# Mutations in a minibinder designed against toxin CcdB

The target was toxin CcdB from Burkholderiales.

Target sequence: MARFDLYLNPNEDSRNSTPYVVDVQSDHVGSLPTRVVIPLRRSNLLGYTGAPSDLLPSFVIDGEDCFLDTPAMAAVPAGVLGKRIGSLGEFRGLIADARDRLFGGY

Starting binder sequence: SMRRVVRRIFGETLKKIKDPELIKLIKEAQEHVEKIIDVVENVKDKKEKRRLFEKHEKVVLELLAKMMKRAGNNKHIIFLVAFVIYALMKLSEQ

Here is the predicted structure of the unmutated complex.
């Protein structure tokens, strides 16, 4: 089961446009030295696209409107993630659906 | 089908990689992921299904670790690794 733990974006250079990442990796493969994350971008900085809301769901995080940039899903070294600052576990269905949409759903 | 998605994602990645050793790792990983799909589709005995799944999964995870060590800064590789981890999760739910 994935926990959907929320972290500050470890890349300080992009933190203004991309404040957070969410860990979407299942506990099934928790022994790898990597984590699978998806960046959360500020909606008002990147709101030029009419991208589908099921692929790029929106969330309010600490008063900020953000969207899940699902196509930017990536494996990162586990050691680059800092302290957990929250969880998107209540949105697990939306996040899981976005991943399924990204890969064409099977 | 998962097999169709696997073939599409691996195929698209291979078009973007020129490093022969990385190509070898990617092709080996695809072979074992497709073996896992065969196991999920064809093996009825629950104990044997789990045994075969875990056998191939171990190889896949070792190959993913090698890809990350060799090219963990390559955007196509880190996406492929994320995809394979997703695929293993989905297949394990069968």
């Amino acid at each position: 089961m994935a926990r959907f733990d929320l972290y500050l974006n470890p890349n300080e250079d992009s933190r203004n446009s991309t404040p957070y990442v969410v860990d979407v990796q299942s506990d099934h493969v928790g022994s790898l030295p990597t984590r699978v994350v998806i960046p959360l971008r500020r909606s008002n900085l990147l709101g030029y696209t009419g991208a589908p809301s099921d692929l790029l769901p929106s969330f309010v995080i600490d008063g900020e409107d953000c969207f899940l940039d699902t196509p930017a899903m990536a494996a990162v070294p586990a050691g680059v993630l800092g302290k957990r600052i929250g969880s998107l576990g209540e949105f697990r269905g939306l996040i899981a659906d976005a991943r399924d949409r990204l890969f064409g759903g099977y | 089908s998962m097999r169709r998605v696997v073939r599409r994602i691996f195929g698209e990645t291979l078009k973007k990689i020129k490093d022969p050793e990385l190509i070898k790792l990617i092709k080996e990983a695809q072979e074992h992921v497709e073996k896992i799909i065969d196991v999920v589709e064809n093996v009825k005995d629950k104990k044997e299904k789990r045994r075969l799944f875990e056998k191939h999964e171990k190889v896949v995870l070792e190959l993913l670790a090698k890809m990350m060590k060799r090219a963990g800064n390559n955007k196509h590789i880190i996406f492929l690794v994320a995809f394979v981890i997703y695929a293993l999760m989905k297949l394990s739910e069968q």

All structures and binding outcomes described here were predicted computationally, and none was measured.

## V5Y

With V5Y, the binder was predicted to form its complex far less readily than the starting design, which remained the parent. Val5, in the binder's first helix, had rested against target Phe103. The variant yielded no reliable binding geometry, so crowding by the much larger tyrosine could only be inferred.

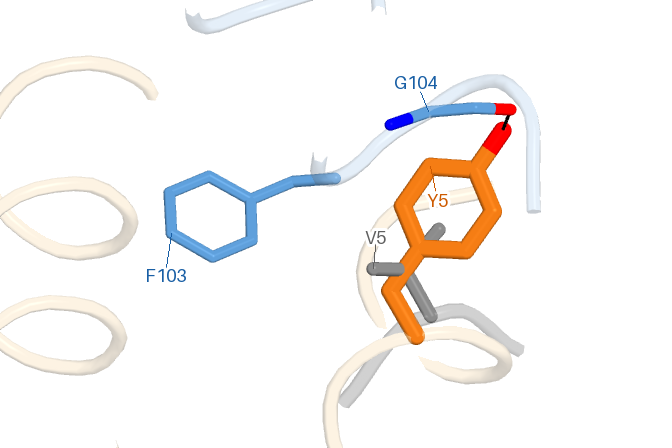
The V5Y site near target Phe103 and Gly104, with the old side chain in gray, the new one in orange and target residues in blue. These views use one predicted model apiece and draw its polar contacts as dashes; the text goes by what most predictions agree on, which may be fewer bonds.

## Y86N

Relative to the parent, Y86N appeared in the model to strongly disfavor complex formation. Tyr86, in the binder's fourth helix, had lain against target Arg99 and Phe103 while hydrogen bonding to Asp100. The variant could not be placed on the target with confidence. Asparagine can form hydrogen bonds, but it probably lacked the reach and ring surface to serve these partners.

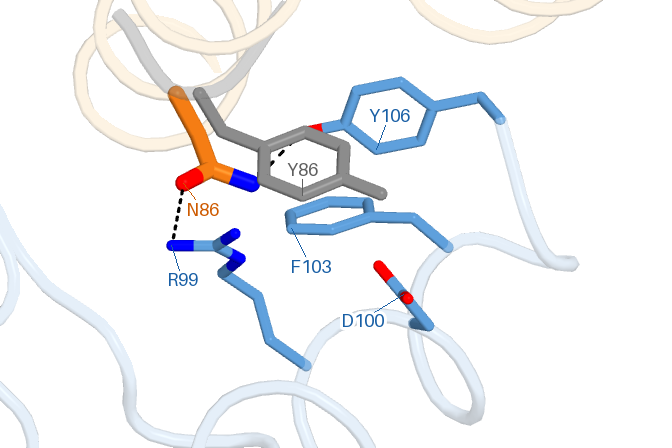
Y86N with target Arg99, Asp100, Phe103 and Tyr106.

## Y86H

Y86H was predicted to make a much poorer binder than the parent, and again no dependable complex emerged. Histidine retains an aromatic ring but is shorter and more polar than tyrosine. Both substitutions suggested that this site needed a full-length side chain to cover target Phe103 and reach Asp100, and Tyr86 was retained.

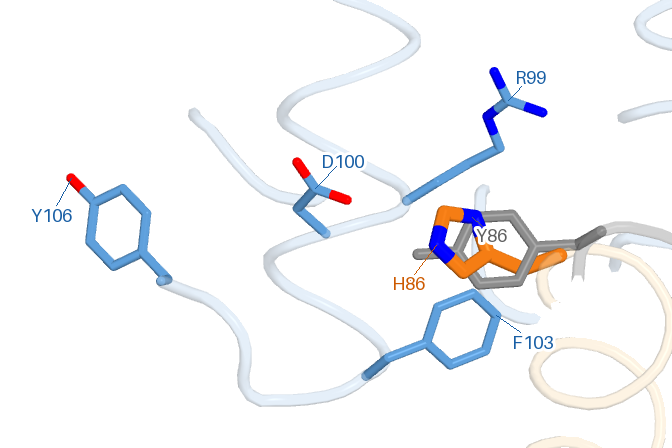
Y86H beside target Arg99, Asp100, Phe103 and Tyr106.

## E57D

A binder carrying E57D was expected to associate less readily than the parent, and the mutation was dropped. Glu57, in the third helix, had touched and hydrogen bonded to target His28, whereas Asp57 made no persistent target contact. Because the charge was unchanged, the likely cause was that a side chain one methylene shorter fell short of the histidine.

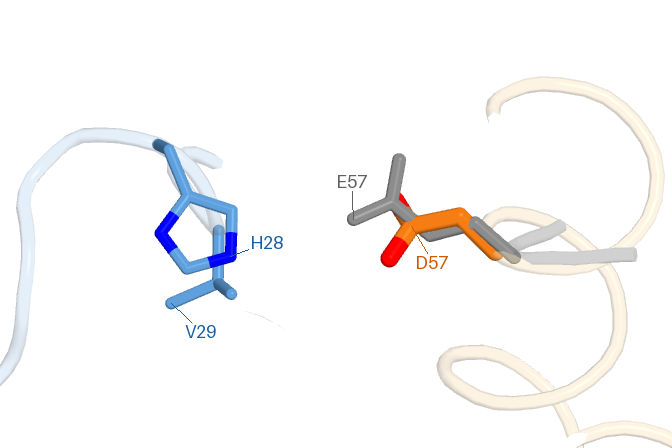
E57D near target His28 and Val29.

## I9M

I9M left predicted complex formation essentially unaffected and was not adopted. Ile9, in the first helix, had no stable contact with the target. The longer, flexible Met9 grazed target Phe103, but binder Val5 lost its hold on that ring, so one hydrophobic contact may simply have offset another.

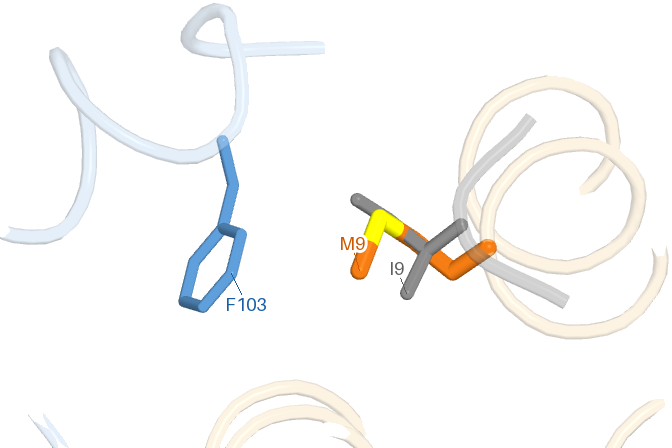
I9M and target Phe103.

## V81W

V81W was computed to leave the binder far weaker than the parent and was discarded. Val81, in the fourth helix, had sat against Ala75 on a target strand. No trustworthy pose was obtained with tryptophan, whose indole was plausibly too large for a site where the helix lay close to the target.

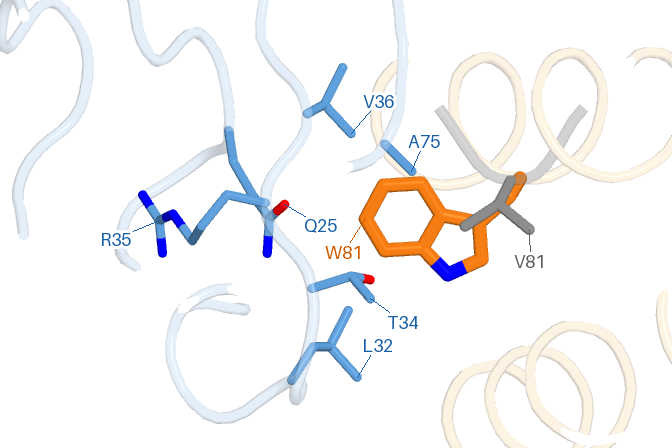
V81W among target Gln25, Leu32, Thr34, Arg35, Val36 and Ala75.

## L88I, K90H and S92N

With L88I, K90H and S92N together, the complex was predicted to form much less readily, so the parent stood. All three lay in the fourth helix. His90 lost the salt bridge that Lys90 had made with target Asp100, consistent with a shorter, mostly neutral side chain. Ile88 gave up the faint contact of Leu88 with target His28, and Asn92 only brushed His28 where Ser92 had rested against it. Binder Ile9 gained contact with target Phe103. The broken salt bridge was a plausible cause, although no mutation was tested alone.

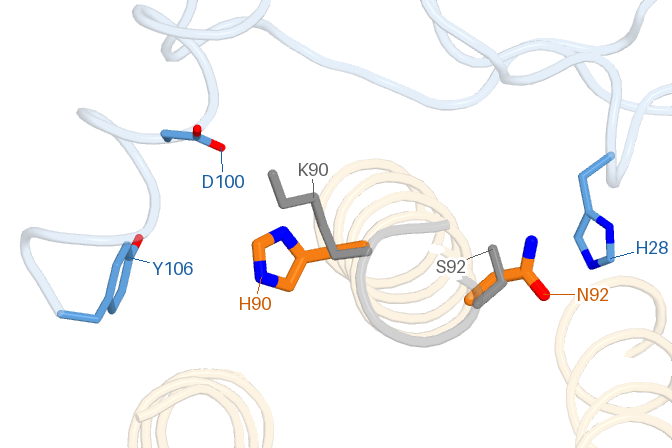
K90H and S92N with target His28, Asp100 and Tyr106.

## F83W

In the model, F83W heavily disfavored complex formation and was not kept. Phe83, in the fourth helix, had met target Phe103 in a contact between nonpolar rings. Tryptophan preserved aromatic character, yet the binding mode became uncertain, suggesting that the site could not accommodate the larger ring system.

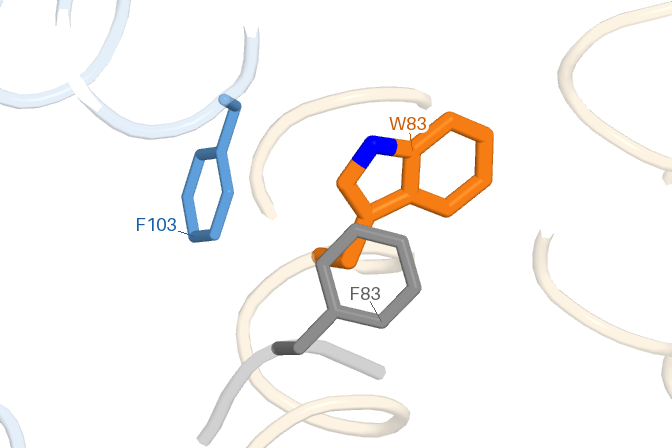
F83W next to target Phe103.

## M68L

M68L was predicted to yield a far poorer binder and was set aside. Met68, in the third helix, had spanned target Thr34 and Ala75, whereas Leu68 reached only Thr34. The backbone hydrogen bond between binder Ile78 and target Ala75 also disappeared. Binder Arg4 gained a hydrogen bond to the backbone of target Tyr106, which Ile9 and Phe79 now touched as well. The shorter, branched leucine may have shifted the binder away from the strand, at a cost these new contacts did not repay.

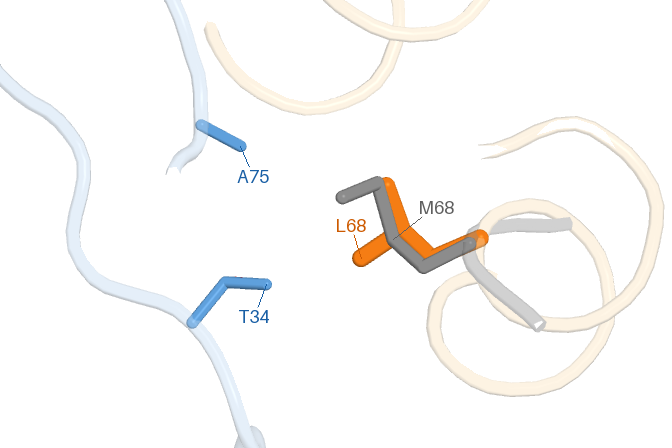
M68L with target Thr34 and Ala75.

## L91I

After L91I, the binder was expected to form its complex about as readily as the parent, which was retained. Neither leucine nor isoleucine at this fourth-helix position made lasting contact with the target. Binder Glu57 lost its packing contact with target His28, with little apparent consequence.

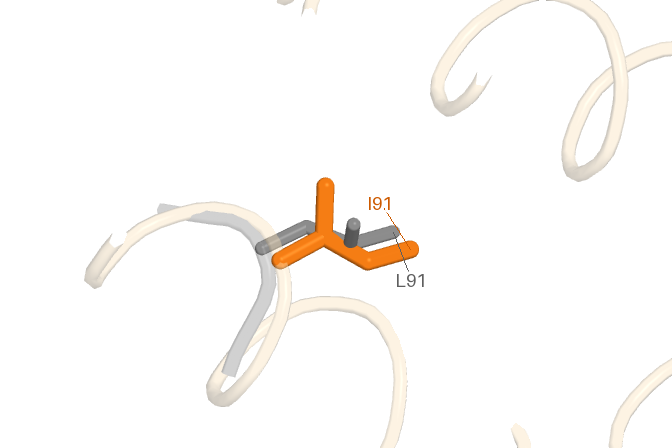
The L91I site, with no target residue close enough to be drawn.

## E12R

E12R was predicted to favor complex formation, and this variant became the parent. Glu12, in the first helix, had not engaged the target steadily, but Arg12 lay against target Tyr106. Binder Ile9 also gained contacts with Phe103 and Tyr106. Arginine's long chain and flat, cationic end suit an aromatic ring, and they probably helped the first helix settle onto the target's C-terminal residues.

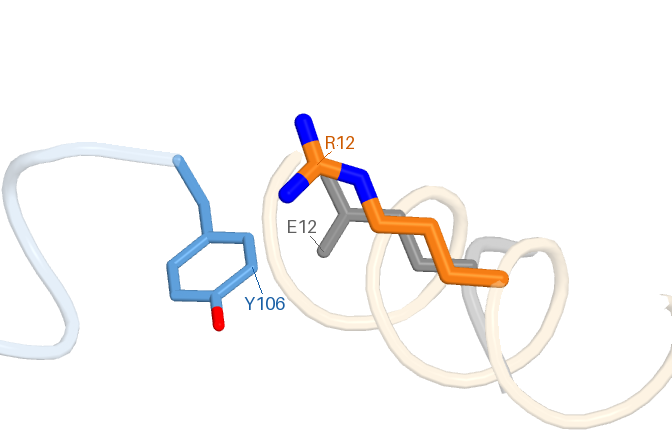
E12R and target Tyr106.

## F83A

Against the new parent, F83A was computed to make a much weaker binder and was rejected. Ala83 still touched target Phe103, but binder Ile85 lost contact with target Gln25, while Leu61 gained contact with Val29. A methyl group presumably buried far less surface than the ring it replaced. Together with F83W, this pointed to a site closely matched to phenylalanine.

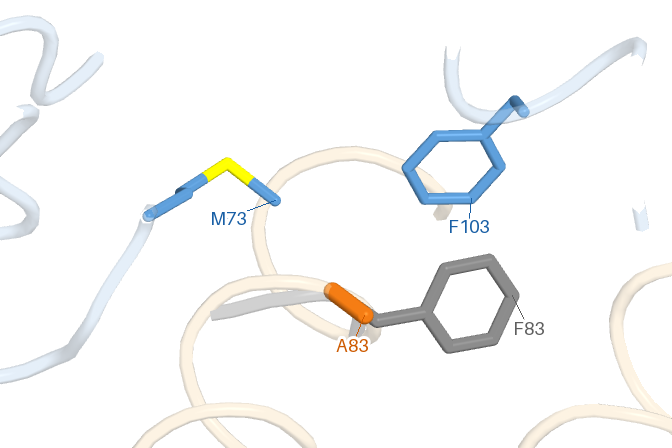
F83A near target Met73 and Phe103.

## M89E

With M89E, the complex was predicted to form more readily, and the mutation was carried forward alongside E12R. Met89, in the fourth helix, had contacted target Ser26. Glu89 kept that contact and added salt bridges to target Arg3 and Arg99, while binder Leu61 picked up target Val29. The gain most likely came from supplying a negative charge to arginines that methionine had left without a partner.

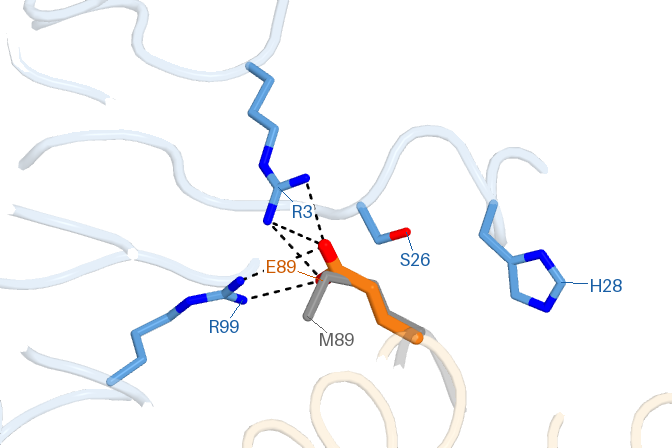
M89E with target Arg3, Ser26, His28 and Arg99.

## V5R, A65N and F79H

The combination of V5R, A65N and F79H sharply disfavored complex formation in the model and was not carried forward. Val5, which in this parent touched target Tyr106, gave way to an arginine lying against Gly104. In the third helix, Ala65 had skimmed target Leu32, whereas Asn65 contacted Pro33. In the fourth helix, Phe79 had met target Phe103, but His79 instead touched Ala74 and hydrogen bonded to the Met73 backbone. Binder Lys90 also came near the like-charged target Arg99. Lost hydrophobic contact with the target's aromatic residues may have contributed, but the mutations could not be separated.

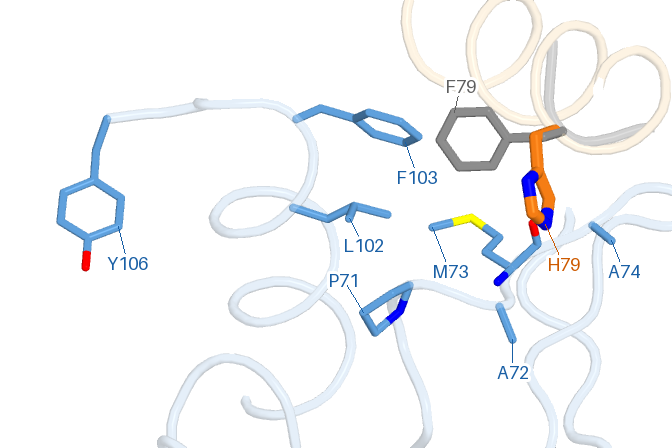
F79H among target Pro71, Ala72, Met73, Ala74, Leu102, Phe103 and Tyr106.

## L61K, I78F and S92F

L61K, I78F and S92F together were predicted to give a better binder, and all three entered the parent. Lys61, in the third helix, preserved leucine's contacts with target Val29 and Leu32, presumably through its aliphatic stem. Phe78, in the fourth helix, kept both the contact with target Ala74 and the backbone hydrogen bond to Ala75. Phe92 lay against target His28, which Ser92 had only grazed in this parent. Binder Met68 additionally reached target Val76, and Leu88 reached Val29. Fuller coverage of the target's His28 loop offered one explanation, though no single mutation could be credited.

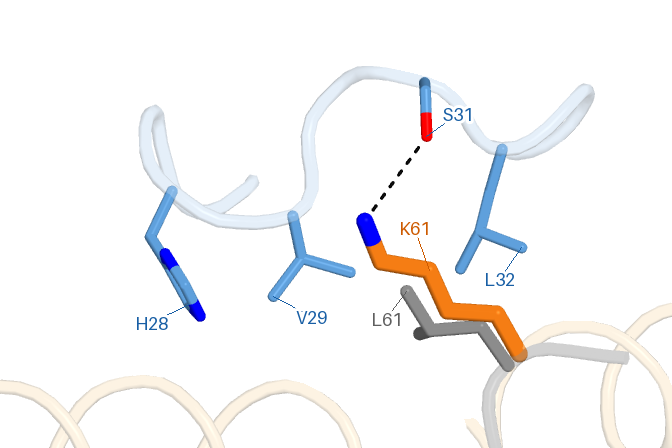
L61K with target His28, Val29, Ser31 and Leu32.

## I9V, E62K and F92R

A binder bearing I9V, E62K and F92R was expected to associate far less readily, and the parent was unchanged. The shorter Val9 lost the contacts of Ile9 with target Phe103 and Tyr106. Position 62, in the third helix, made no steady target contact with either charge. Arg92 still touched target His28, but binder Glu57 lost its hydrogen bond and packing there, and Leu88 lost target Val29. Both the aromatic patch and the His28 loop thus appeared less well held, without any one mutation being isolated as the cause.

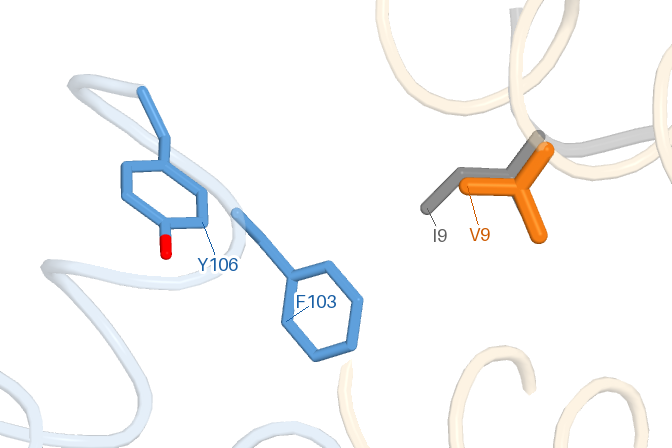
I9V beside target Phe103 and Tyr106.

## F53W

F53W was predicted to disfavor complex formation relative to the parent and was not retained. Phe53, in the third helix, had lightly touched target His28, whereas Trp53 made no stable target contact. Binder Glu57 no longer packed against His28, and Val5 and Arg12 lost target Tyr106. The larger ring may have nudged the helices, but the local contacts did not explain these distant losses.

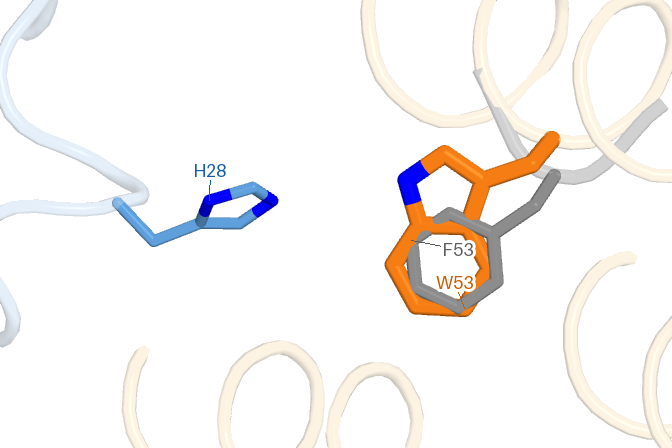
F53W near target His28.

## F79N

F79N was computed to leave a far poorer binder and was not adopted. Asn79 gave up the contact with target Phe103 and only skimmed Ala72, Met73 and Ala74. Binder Ile9 and Arg12 lost target Tyr106, and Phe78 lost Ala74. As in the variant containing F79H, a smaller polar residue failed to hold Phe103, suggesting that a large nonpolar ring here supported the surrounding interface.

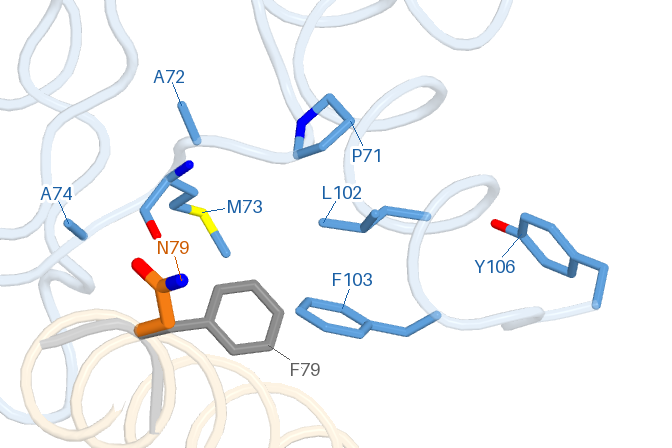
F79N among target Pro71, Ala72, Met73, Ala74, Leu102, Phe103 and Tyr106.

## Final design and target preferences

The best design carried E12R, L61K, I78F, M89E and S92F. It was predicted to bind far better than the starting design, and its interface was modelled with confidence.

Final binder sequence: SMRRVVRRIFGRTLKKIKDPELIKLIKEAQEHVEKIIDVVENVKDKKEKRRLFEKHEKVVKELLAKMMKRAGNNKHIFFLVAFVIYALEKLFEQ

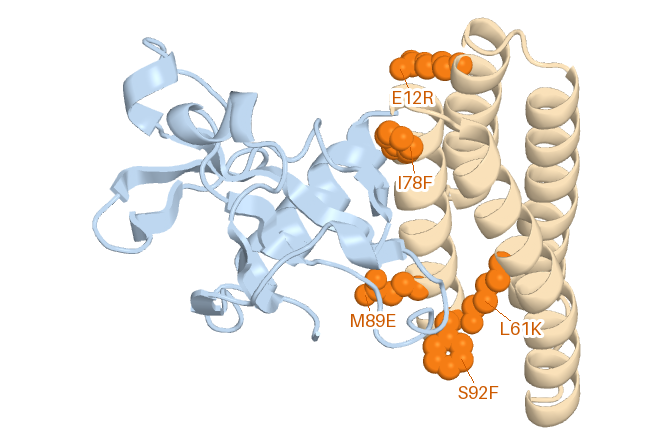
The final complex, with the target in pale blue, the binder in pale orange and side chains that differ from the start as orange spheres.

The predictions favored a closely fitted hydrophobic surface around target Phe103 and Tyr106, supplied by binder Val5, Ile9, Phe79, Phe83 and Tyr86, with Arg12 against the tyrosine. Along the target strands, they favored compact residues at binder positions 81 and 82, a flexible methionine at 68, and an intact backbone hydrogen bond from position 78 to target Ala75.

The preferred charges were complementary, with binder Glu89 facing target Arg3 and Arg99, and Lys90 joining the Tyr86 hydroxyl at target Asp100. Target His28 was best served by the full reach of binder Glu57. Phe92 accompanied it in the best design, although its individual contribution was unresolved, and binder Lys61, Ile85 and Leu88 covered the neighboring target Val29.

The predictions argued against bulkier rings at binder positions 5, 53, 81 and 83, shorter side chains at 57, 68, 83 and 86, and small polar residues at 79. Even chemically conservative replacements were often disfavored, suggesting that length and shape mattered as much as chemical class.